Mutating a nanobody against a Bacteroidaceae protein

The target is a large polyvalent protein associated domain-containing protein from Bacteroidaceae, possibly a single domain of it: MKEEIITLETVKLLNAILPYRDFYQPSQSLVQKWLRETKNLHISIIRNACGYGYDICKADNGTYIADGMYKGPNDGGQWDTYEEALEAGIQEAIGLI

The starting nanobody, numbered sequentially like the target, is: QVQLQESGGGLVQAGGSLRLSCAASGSSISDIVMDWDRQAPGKQRELVATITSSGITAYADSVKGRFTISRDNAKNTVYLQMNSLKPEDTAVYYCNALDTLGKYDGVEYWGQGTQVTVSS

Predicted complex (target, then binder):
């Protein structure tokens, strides 16, 4: 099973907050883990009838921070795939740092 | 093809402010990731601020809280508001556009740079 890597757009956001010399396109799962473990940002992907959305909460206690339940491009304001929603959630989480 | 021209640099006293502009031509920046980078003499170029097409921003720790990136798609222009300037901010500032062709494919365009000098 092949892990999805982050997009070039997301790399540009990540590079603003990390040393430029460590530029690498990590997997979504690695970035998600790093956000949870080092920045206290937990991203959940939520499947419903409209597609995939995301929620962002504090990793240490679950306190709500933000969500993307209506920020997506499809008719329900969501994403058509898990990985698209996760990419968007990662981008918003980086922008909260 | 995107062409970028920076302006607004100059000499400023520590604690002062400058606003850099990056005017784009050749195509619209509304779907493009825009960055400001800087390079001081003898140092590597560093990414200072990024703004995505959707308006998500991120900043280097050294400028967070002092610098603000923004975009005006109607004017095809990106700005860097630099407040509370320090001598360490002295550098040539470059505008960068990343035109993504797909998830992992893109073309970068760079401006020629504008000098910012902060005197103590």
């Amino acid at each position: 099973m092949k892990e999805e890597i982050i997009t070039l757009e997301t790399v540009k956001l990540l590079n603003a907050i990390l040393p430029y010399r460590d530029f690498y396109q990590p997997s979504q799962s690695l970035v998600q883990k790093w956000l949870r473990e080092t920045k206290n940002l937990h991203i959940s992907i939520i499947r419903n009838a409209c597609g995939y959305g995301y929620d962002i909460c504090k990793a240490d206690n679950g306190t709500y921070i933000a969500d993307g339940m209506y920020k997506g491009p499809n008719d329900g304001g969501q994403w058509d795939t898990y990985e698209e929603a996760l990419e968007a959630g990662i981008q918003e989480a980086i922008g909260l740092i | 093809q995107v062409q970028l021209q920076e302006s607004g640099g100059g000499l400023v006293q520590a604690g002062g402010s400058l606003r850099l502009s990056c005017a784009a031509s050749g195509s619209s920046i509304s779907d493009i990731v825009m960055d400001w980078d800087r390079q001081a003499p003898g140092k590597q170029r560093e990414l200072v601020a990024t703004i995505t097409s959707s308006g998500i921003t991120a900043y280097a720790d050294s400028v967070k809280g002092r610098f603000t990136i923004s975009r005006d798609n109607a004017k095809n222009t990106v700005y860097l508001q630099m407040n509370s300037l320090k001598p360490e901010d002295t550098a040539v500032y470059y505008c960068n556009a990343l035109d993504t062709l797909g998830k992992y494919d893109g073309v970068e365009y760079w401006g020629q740079g504008t000098q910012v000098t902060v005197s103590s």

All structures and effects on binding here are computed predictions, not measurements.

How would p.Thr50Ile/p.Tyr59Phe/p.Lys103Thr change the binder's engagement with the target? It weakens predicted engagement, so the starting design remains the incumbent, the best so far. Ile50 lies against target Lys12 and Leu13 as threonine does, and position 59 still only grazes target Ala16 and Ile17. The clearest change is in CDR3, where Lys103 rests on target Thr7 and makes a backbone-to-backbone hydrogen bond with Leu8, while Thr103 keeps no steady contact. That loss may matter, but the three mutations cannot be separated.

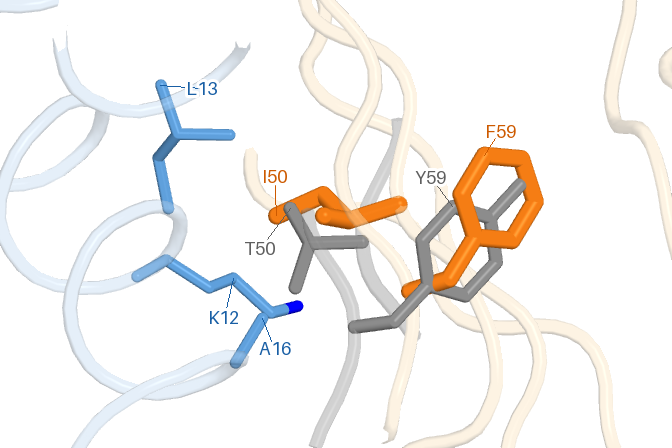
Binder mutations p.Thr50Ile/p.Tyr59Phe beside target Lys12, Leu13 and Ala16, with old side chains gray, new ones orange and target residues blue. Only one of the repeated predictions is pictured each time, with dashes for its possible hydrogen bonds; the text goes by what most predictions agree on, which may be fewer bonds.

What is the expected effect of p.Ser53Asn on binding? It is expected to diminish binding greatly. Ser53, in CDR2, hydrogen-bonds to target Glu9 through both backbone and side chain. With asparagine, the binder cannot be placed reliably on the target. Asparagine can also donate hydrogen bonds, so its greater size or different geometry may be the difficulty.

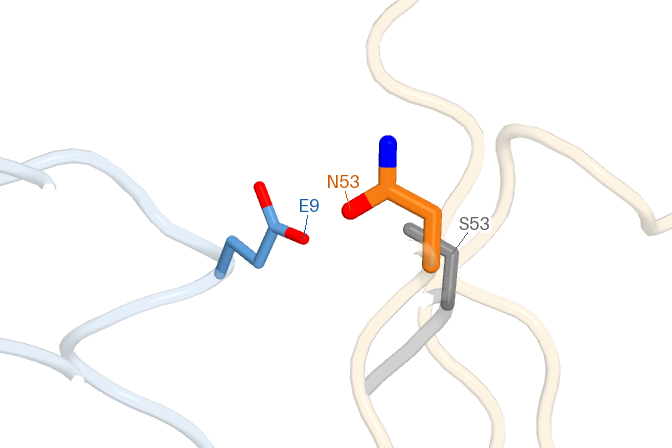
Binder mutation p.Ser53Asn beside target Glu9.

Is p.Ser53Asn/p.Tyr104Phe an upgrade over the incumbent? No, it is a large predicted downgrade. Binder Tyr104 hydrogen-bonds to target Glu4 and lies against Ile5 and Thr7; phenylalanine keeps the ring but lacks the hydroxyl. The variant has no dependable binding arrangement, but p.Ser53Asn does that alone, so little can be learned about the hydroxyl.

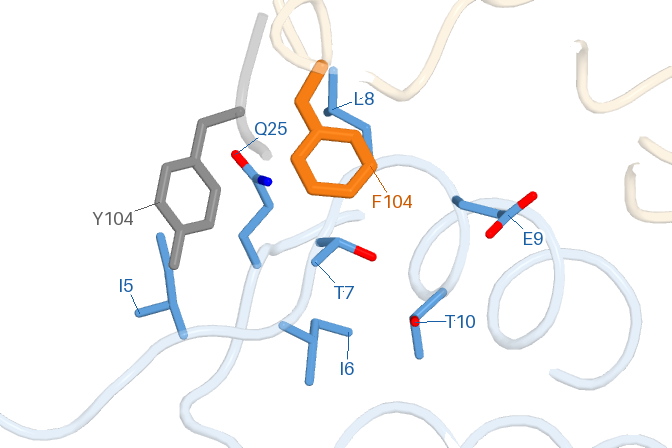
Binder mutation p.Tyr104Phe, overlaid on the incumbent's pose, with target Ile5, Thr7 and Leu8 among the residues drawn.

How would p.Ser53Lys/p.Tyr104Leu/p.Glu108Lys change engagement? It sharply weakens modelled engagement, leaving the binder's position uncertain. Besides replacing the partners of target Glu9 and Glu4, it puts a positive charge where binder Glu108 forms a salt bridge with target Lys12. Repulsion between the lysines is plausible, though any of the three mutations could contribute.

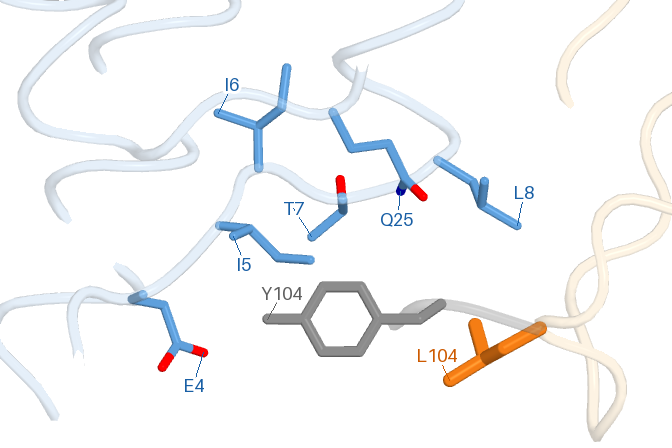
Binder mutation p.Tyr104Leu, overlaid on the incumbent's pose, near target Glu4, Ile5 and Thr7.

What should p.Leu98Tyr do to binding? It is expected to reduce binding severely. Leu98, in CDR3, nestles against target Leu8 and Lys12, whereas the tyrosine variant yields no trustworthy complex. This spot probably suits a compact nonpolar side chain and lacks room for a ring with a polar tip.

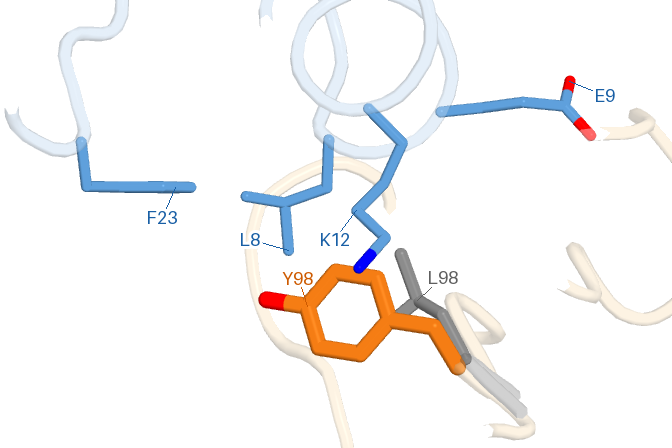
Binder mutation p.Leu98Tyr with target Leu8, Glu9, Lys12 and Phe23.

Does p.Thr52Tyr/p.Gly106Tyr improve on the incumbent? No, it is computed to be a major downgrade. Binder Thr52 sits against target Glu9 and Leu13, and binder Gly106 just brushes target Leu8. With both tyrosines present, no convincing placement emerges. Either ring might crowd the target helix, and losing glycine might restrict the shape of CDR3.

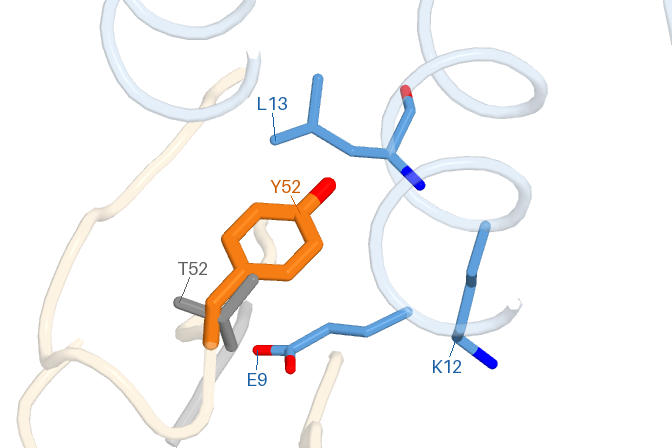
Binder mutation p.Thr52Tyr with target Glu9, Lys12 and Leu13.

How would p.Ile32Asp/p.Thr52Leu alter engagement? It strengthens predicted engagement, and both mutations enter the new incumbent. Leu52 keeps threonine's contacts with target Glu9 and Leu13 and also reaches Gln91, while position 32 has no lasting contact before or after. Broader packing by the flexible, nonpolar leucine is the likelier explanation, although it is not tested alone. Binder Ser53 loses its hydrogen bonds to target Glu9, so those bonds appear dispensable here.

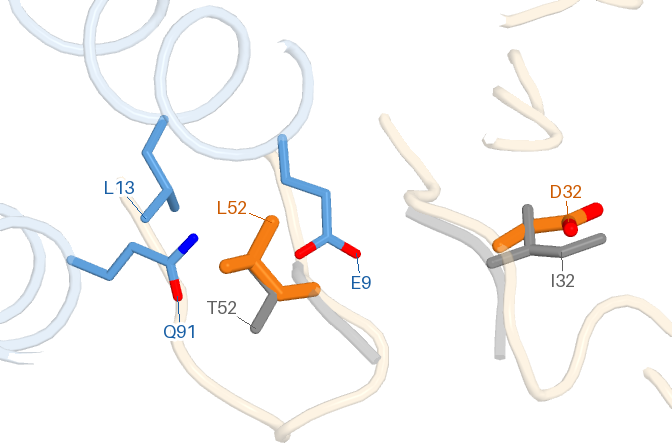
Binder mutations p.Ile32Asp/p.Thr52Leu with target Glu9, Leu13 and Gln91.

What effect is expected from p.Tyr59Phe/p.Asp105Glu? It is expected to diminish binding. Phe59 skims target Ala16 and Ile17 just as tyrosine does, and Glu105 gives up aspartate's faint touch on target Leu8. These small contact changes do not explain the result.

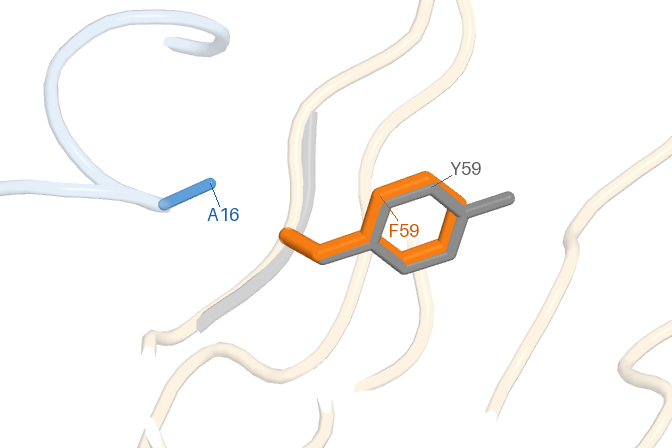
Binder mutation p.Tyr59Phe beside target Ala16.

Is p.Ser54Thr/p.Thr100Ser/p.Tyr104Arg an upgrade? No, it is a steep downgrade in predicted binding. Position 54 stays out of steady contact, and Ser100 settles against target Leu8. Arg104, however, keeps none of tyrosine's contacts with target Glu4, Ile5 and Thr7, and neighbouring binder Lys103 lets go of target Thr7 and Leu8. This suggests that the tyrosine helps hold CDR3 along the target's loop.

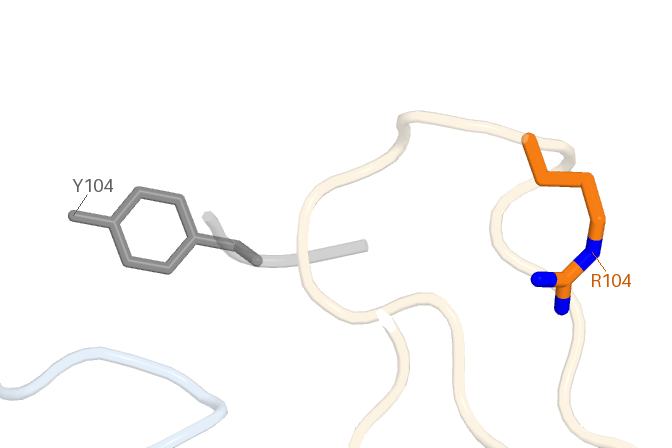
Binder mutation p.Tyr104Arg, with the incumbent overlaid on the variant's pose and no target residue near enough to draw.

How would p.Thr57Ala change engagement? It strengthens modelled engagement and is carried forward. Threonine and alanine at this CDR2 position both make only glancing contact with target Leu13 and Gly95, so the contacts offer no explanation. The smaller side chain may let the surrounding segment settle more comfortably.

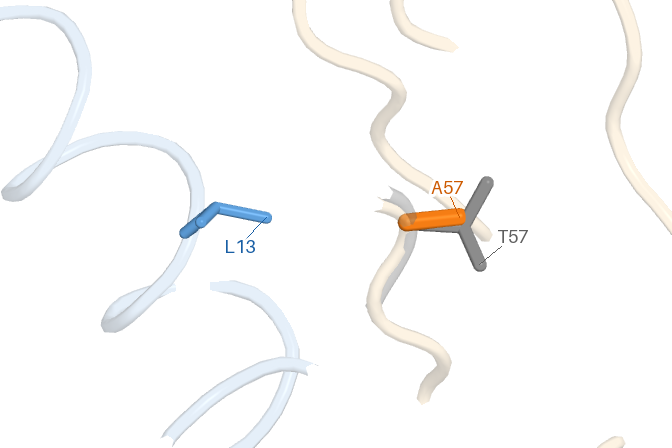
Binder mutation p.Thr57Ala beside target Leu13.

What is the expected effect of p.Leu52Ile/p.Tyr59Arg/p.Asn96Ile? Binding is expected to fall. Ile52 meets the same target residues as leucine, Arg59 stays marginal, and Ile96 loses a light touch on target Lys12. Binder Ser53 regains its hydrogen bonds to target Glu9, but binder Thr50, Leu98 and Lys103 lose their packing against target Lys12, Leu8 and Thr7, respectively. The lost packing may outweigh the restored bonds, though no single mutation can be blamed.

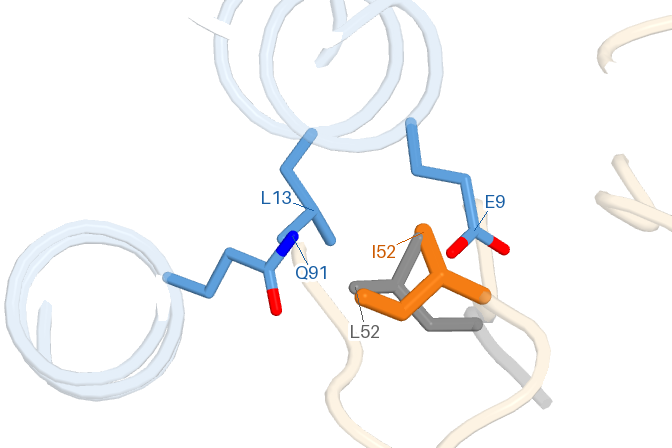
Binder mutation p.Leu52Ile with target Glu9, Leu13 and Gln91.

Is p.Glu108Thr a step up from the incumbent? No, it is predicted to be a large step down. Threonine is short and neutral, and the salt bridge from Glu108 to target Lys12 disappears. Binder Thr50, Leu98 and Lys103 also lose the same packing as in the previous variant. Because this mutation stands alone, it is good evidence that the charge pair helps seat the wider interface.

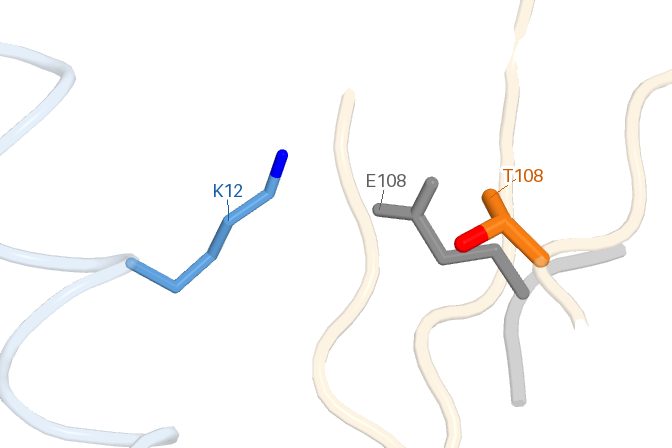
Binder mutation p.Glu108Thr beside target Lys12.

How would p.Val33Tyr affect engagement? It greatly weakens computed engagement. Val33, in CDR1, fits against target Glu9 and Lys12, and with tyrosine there the binder finds no reliable position. As at binder position 98, a large ring probably cannot fit so close to the helix.

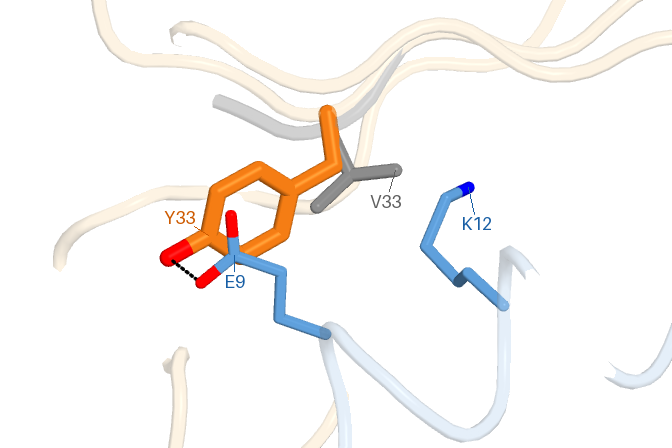
Binder mutation p.Val33Tyr with target Glu9 and Lys12.

What should p.Asp35Leu/p.Ser54Thr/p.Gly102Thr do to binding? It is expected to enhance binding, and the variant becomes the incumbent. Asp35 forms a salt bridge with target Lys12, whereas Leu35 packs against that residue. Lysine has a long hydrocarbon stem, so leucine may cover the stem while binder Glu108 still satisfies the charge. Meanwhile binder Thr100 gains packing against target Glu9, and binder Val33 loses its contact with target Lys12. Thr54 and Thr102 make no steady contact, but they could contribute indirectly.

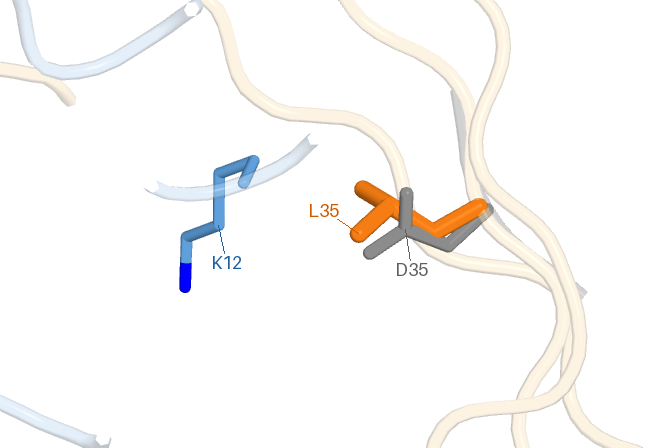
Binder mutation p.Asp35Leu beside target Lys12.

Is p.Thr50Gln/p.Lys103Tyr an upgrade over the incumbent? No, it is a severe predicted downgrade, with no dependable model of the complex. In the incumbent, Thr50 hydrogen-bonds to the backbone of target Lys12 and lies against Lys12 and Leu13, while binder Lys103 holds target Thr7 and Leu8. Glutamine may be too long for the first site, or tyrosine may disturb the backbone pairing at the second.

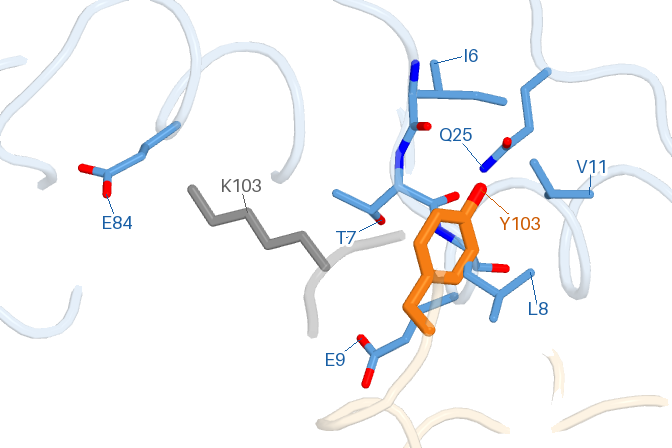
Binder mutation p.Lys103Tyr, overlaid on the incumbent's pose, with target Thr7, Leu8 and Glu9 among the residues drawn.

How would p.Ala57Thr/p.Thr100Ser/p.Tyr104Arg change engagement? It weakens predicted engagement by a wide margin. Restoring Thr57 undoes an earlier gain, Ser100 loses threonine's contact with target Glu9, and Arg104 again fails to hold the target's loop. Binder Leu98 and Lys103 also lose packing against target Lys12 and Thr7, respectively. Both variants carrying p.Thr100Ser/p.Tyr104Arg fare badly, but neither separates the two mutations.

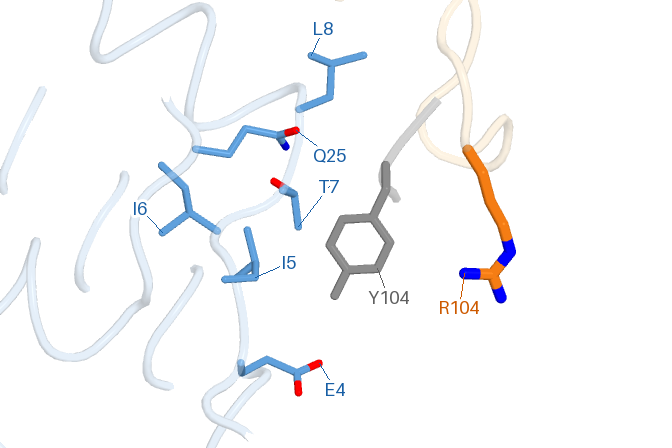
Binder mutation p.Tyr104Arg near target Glu4, Ile5, Thr7 and Leu8.

The best design overall carries p.Ile32Asp/p.Asp35Leu/p.Thr52Leu/p.Ser54Thr/p.Thr57Ala/p.Gly102Thr. Its interface is modelled with confidence, and its predicted binding is far better than that of the starting nanobody. Its sequence is: QVQLQESGGGLVQAGGSLRLSCAASGSSISDDVMLWDRQAPGKQRELVATILSTGIAAYADSVKGRFTISRDNAKNTVYLQMNSLKPEDTAVYYCNALDTLTKYDGVEYWGQGTQVTVSS

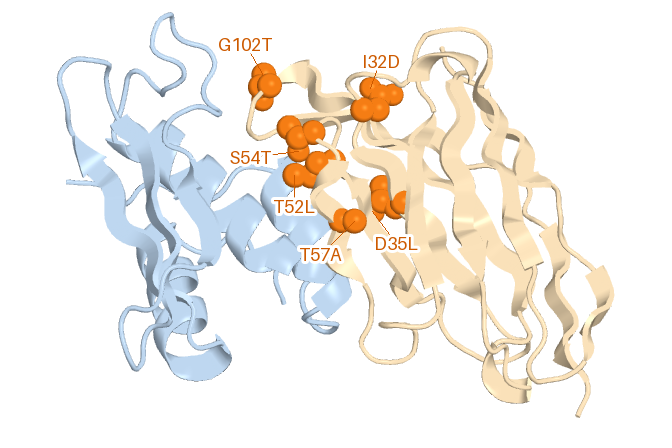
The whole final complex, with the target pale blue, the binder pale orange and side chains that differ from the start as orange spheres.

Against this target, the predictions favor modestly sized, mostly nonpolar side chains along the helix bearing Leu8, Glu9, Lys12 and Leu13. On the binder, that means Val33, Leu35, Leu52 and Leu98, with Thr50 adding a hydrogen bond and Glu108 supplying an acidic partner for target Lys12. Alanine is favored over threonine at binder position 57. In CDR3, the favored designs keep Lys103 paired with the target backbone and the aromatic Tyr104 against target Glu4, Ile5 and Thr7. Binder Leu47, Ile56, Ala58, Ala60 and Lys64 also make contacts, but no variant tests them.

The predictions argue most directly against tyrosine at binder positions 33 and 98, asparagine at 53, and trading the acid at 108 for threonine. Tyrosine at 52 and replacements of Thr50, Tyr59, Lys103 or Tyr104 also look unfavorable, though that evidence comes only from combined mutations.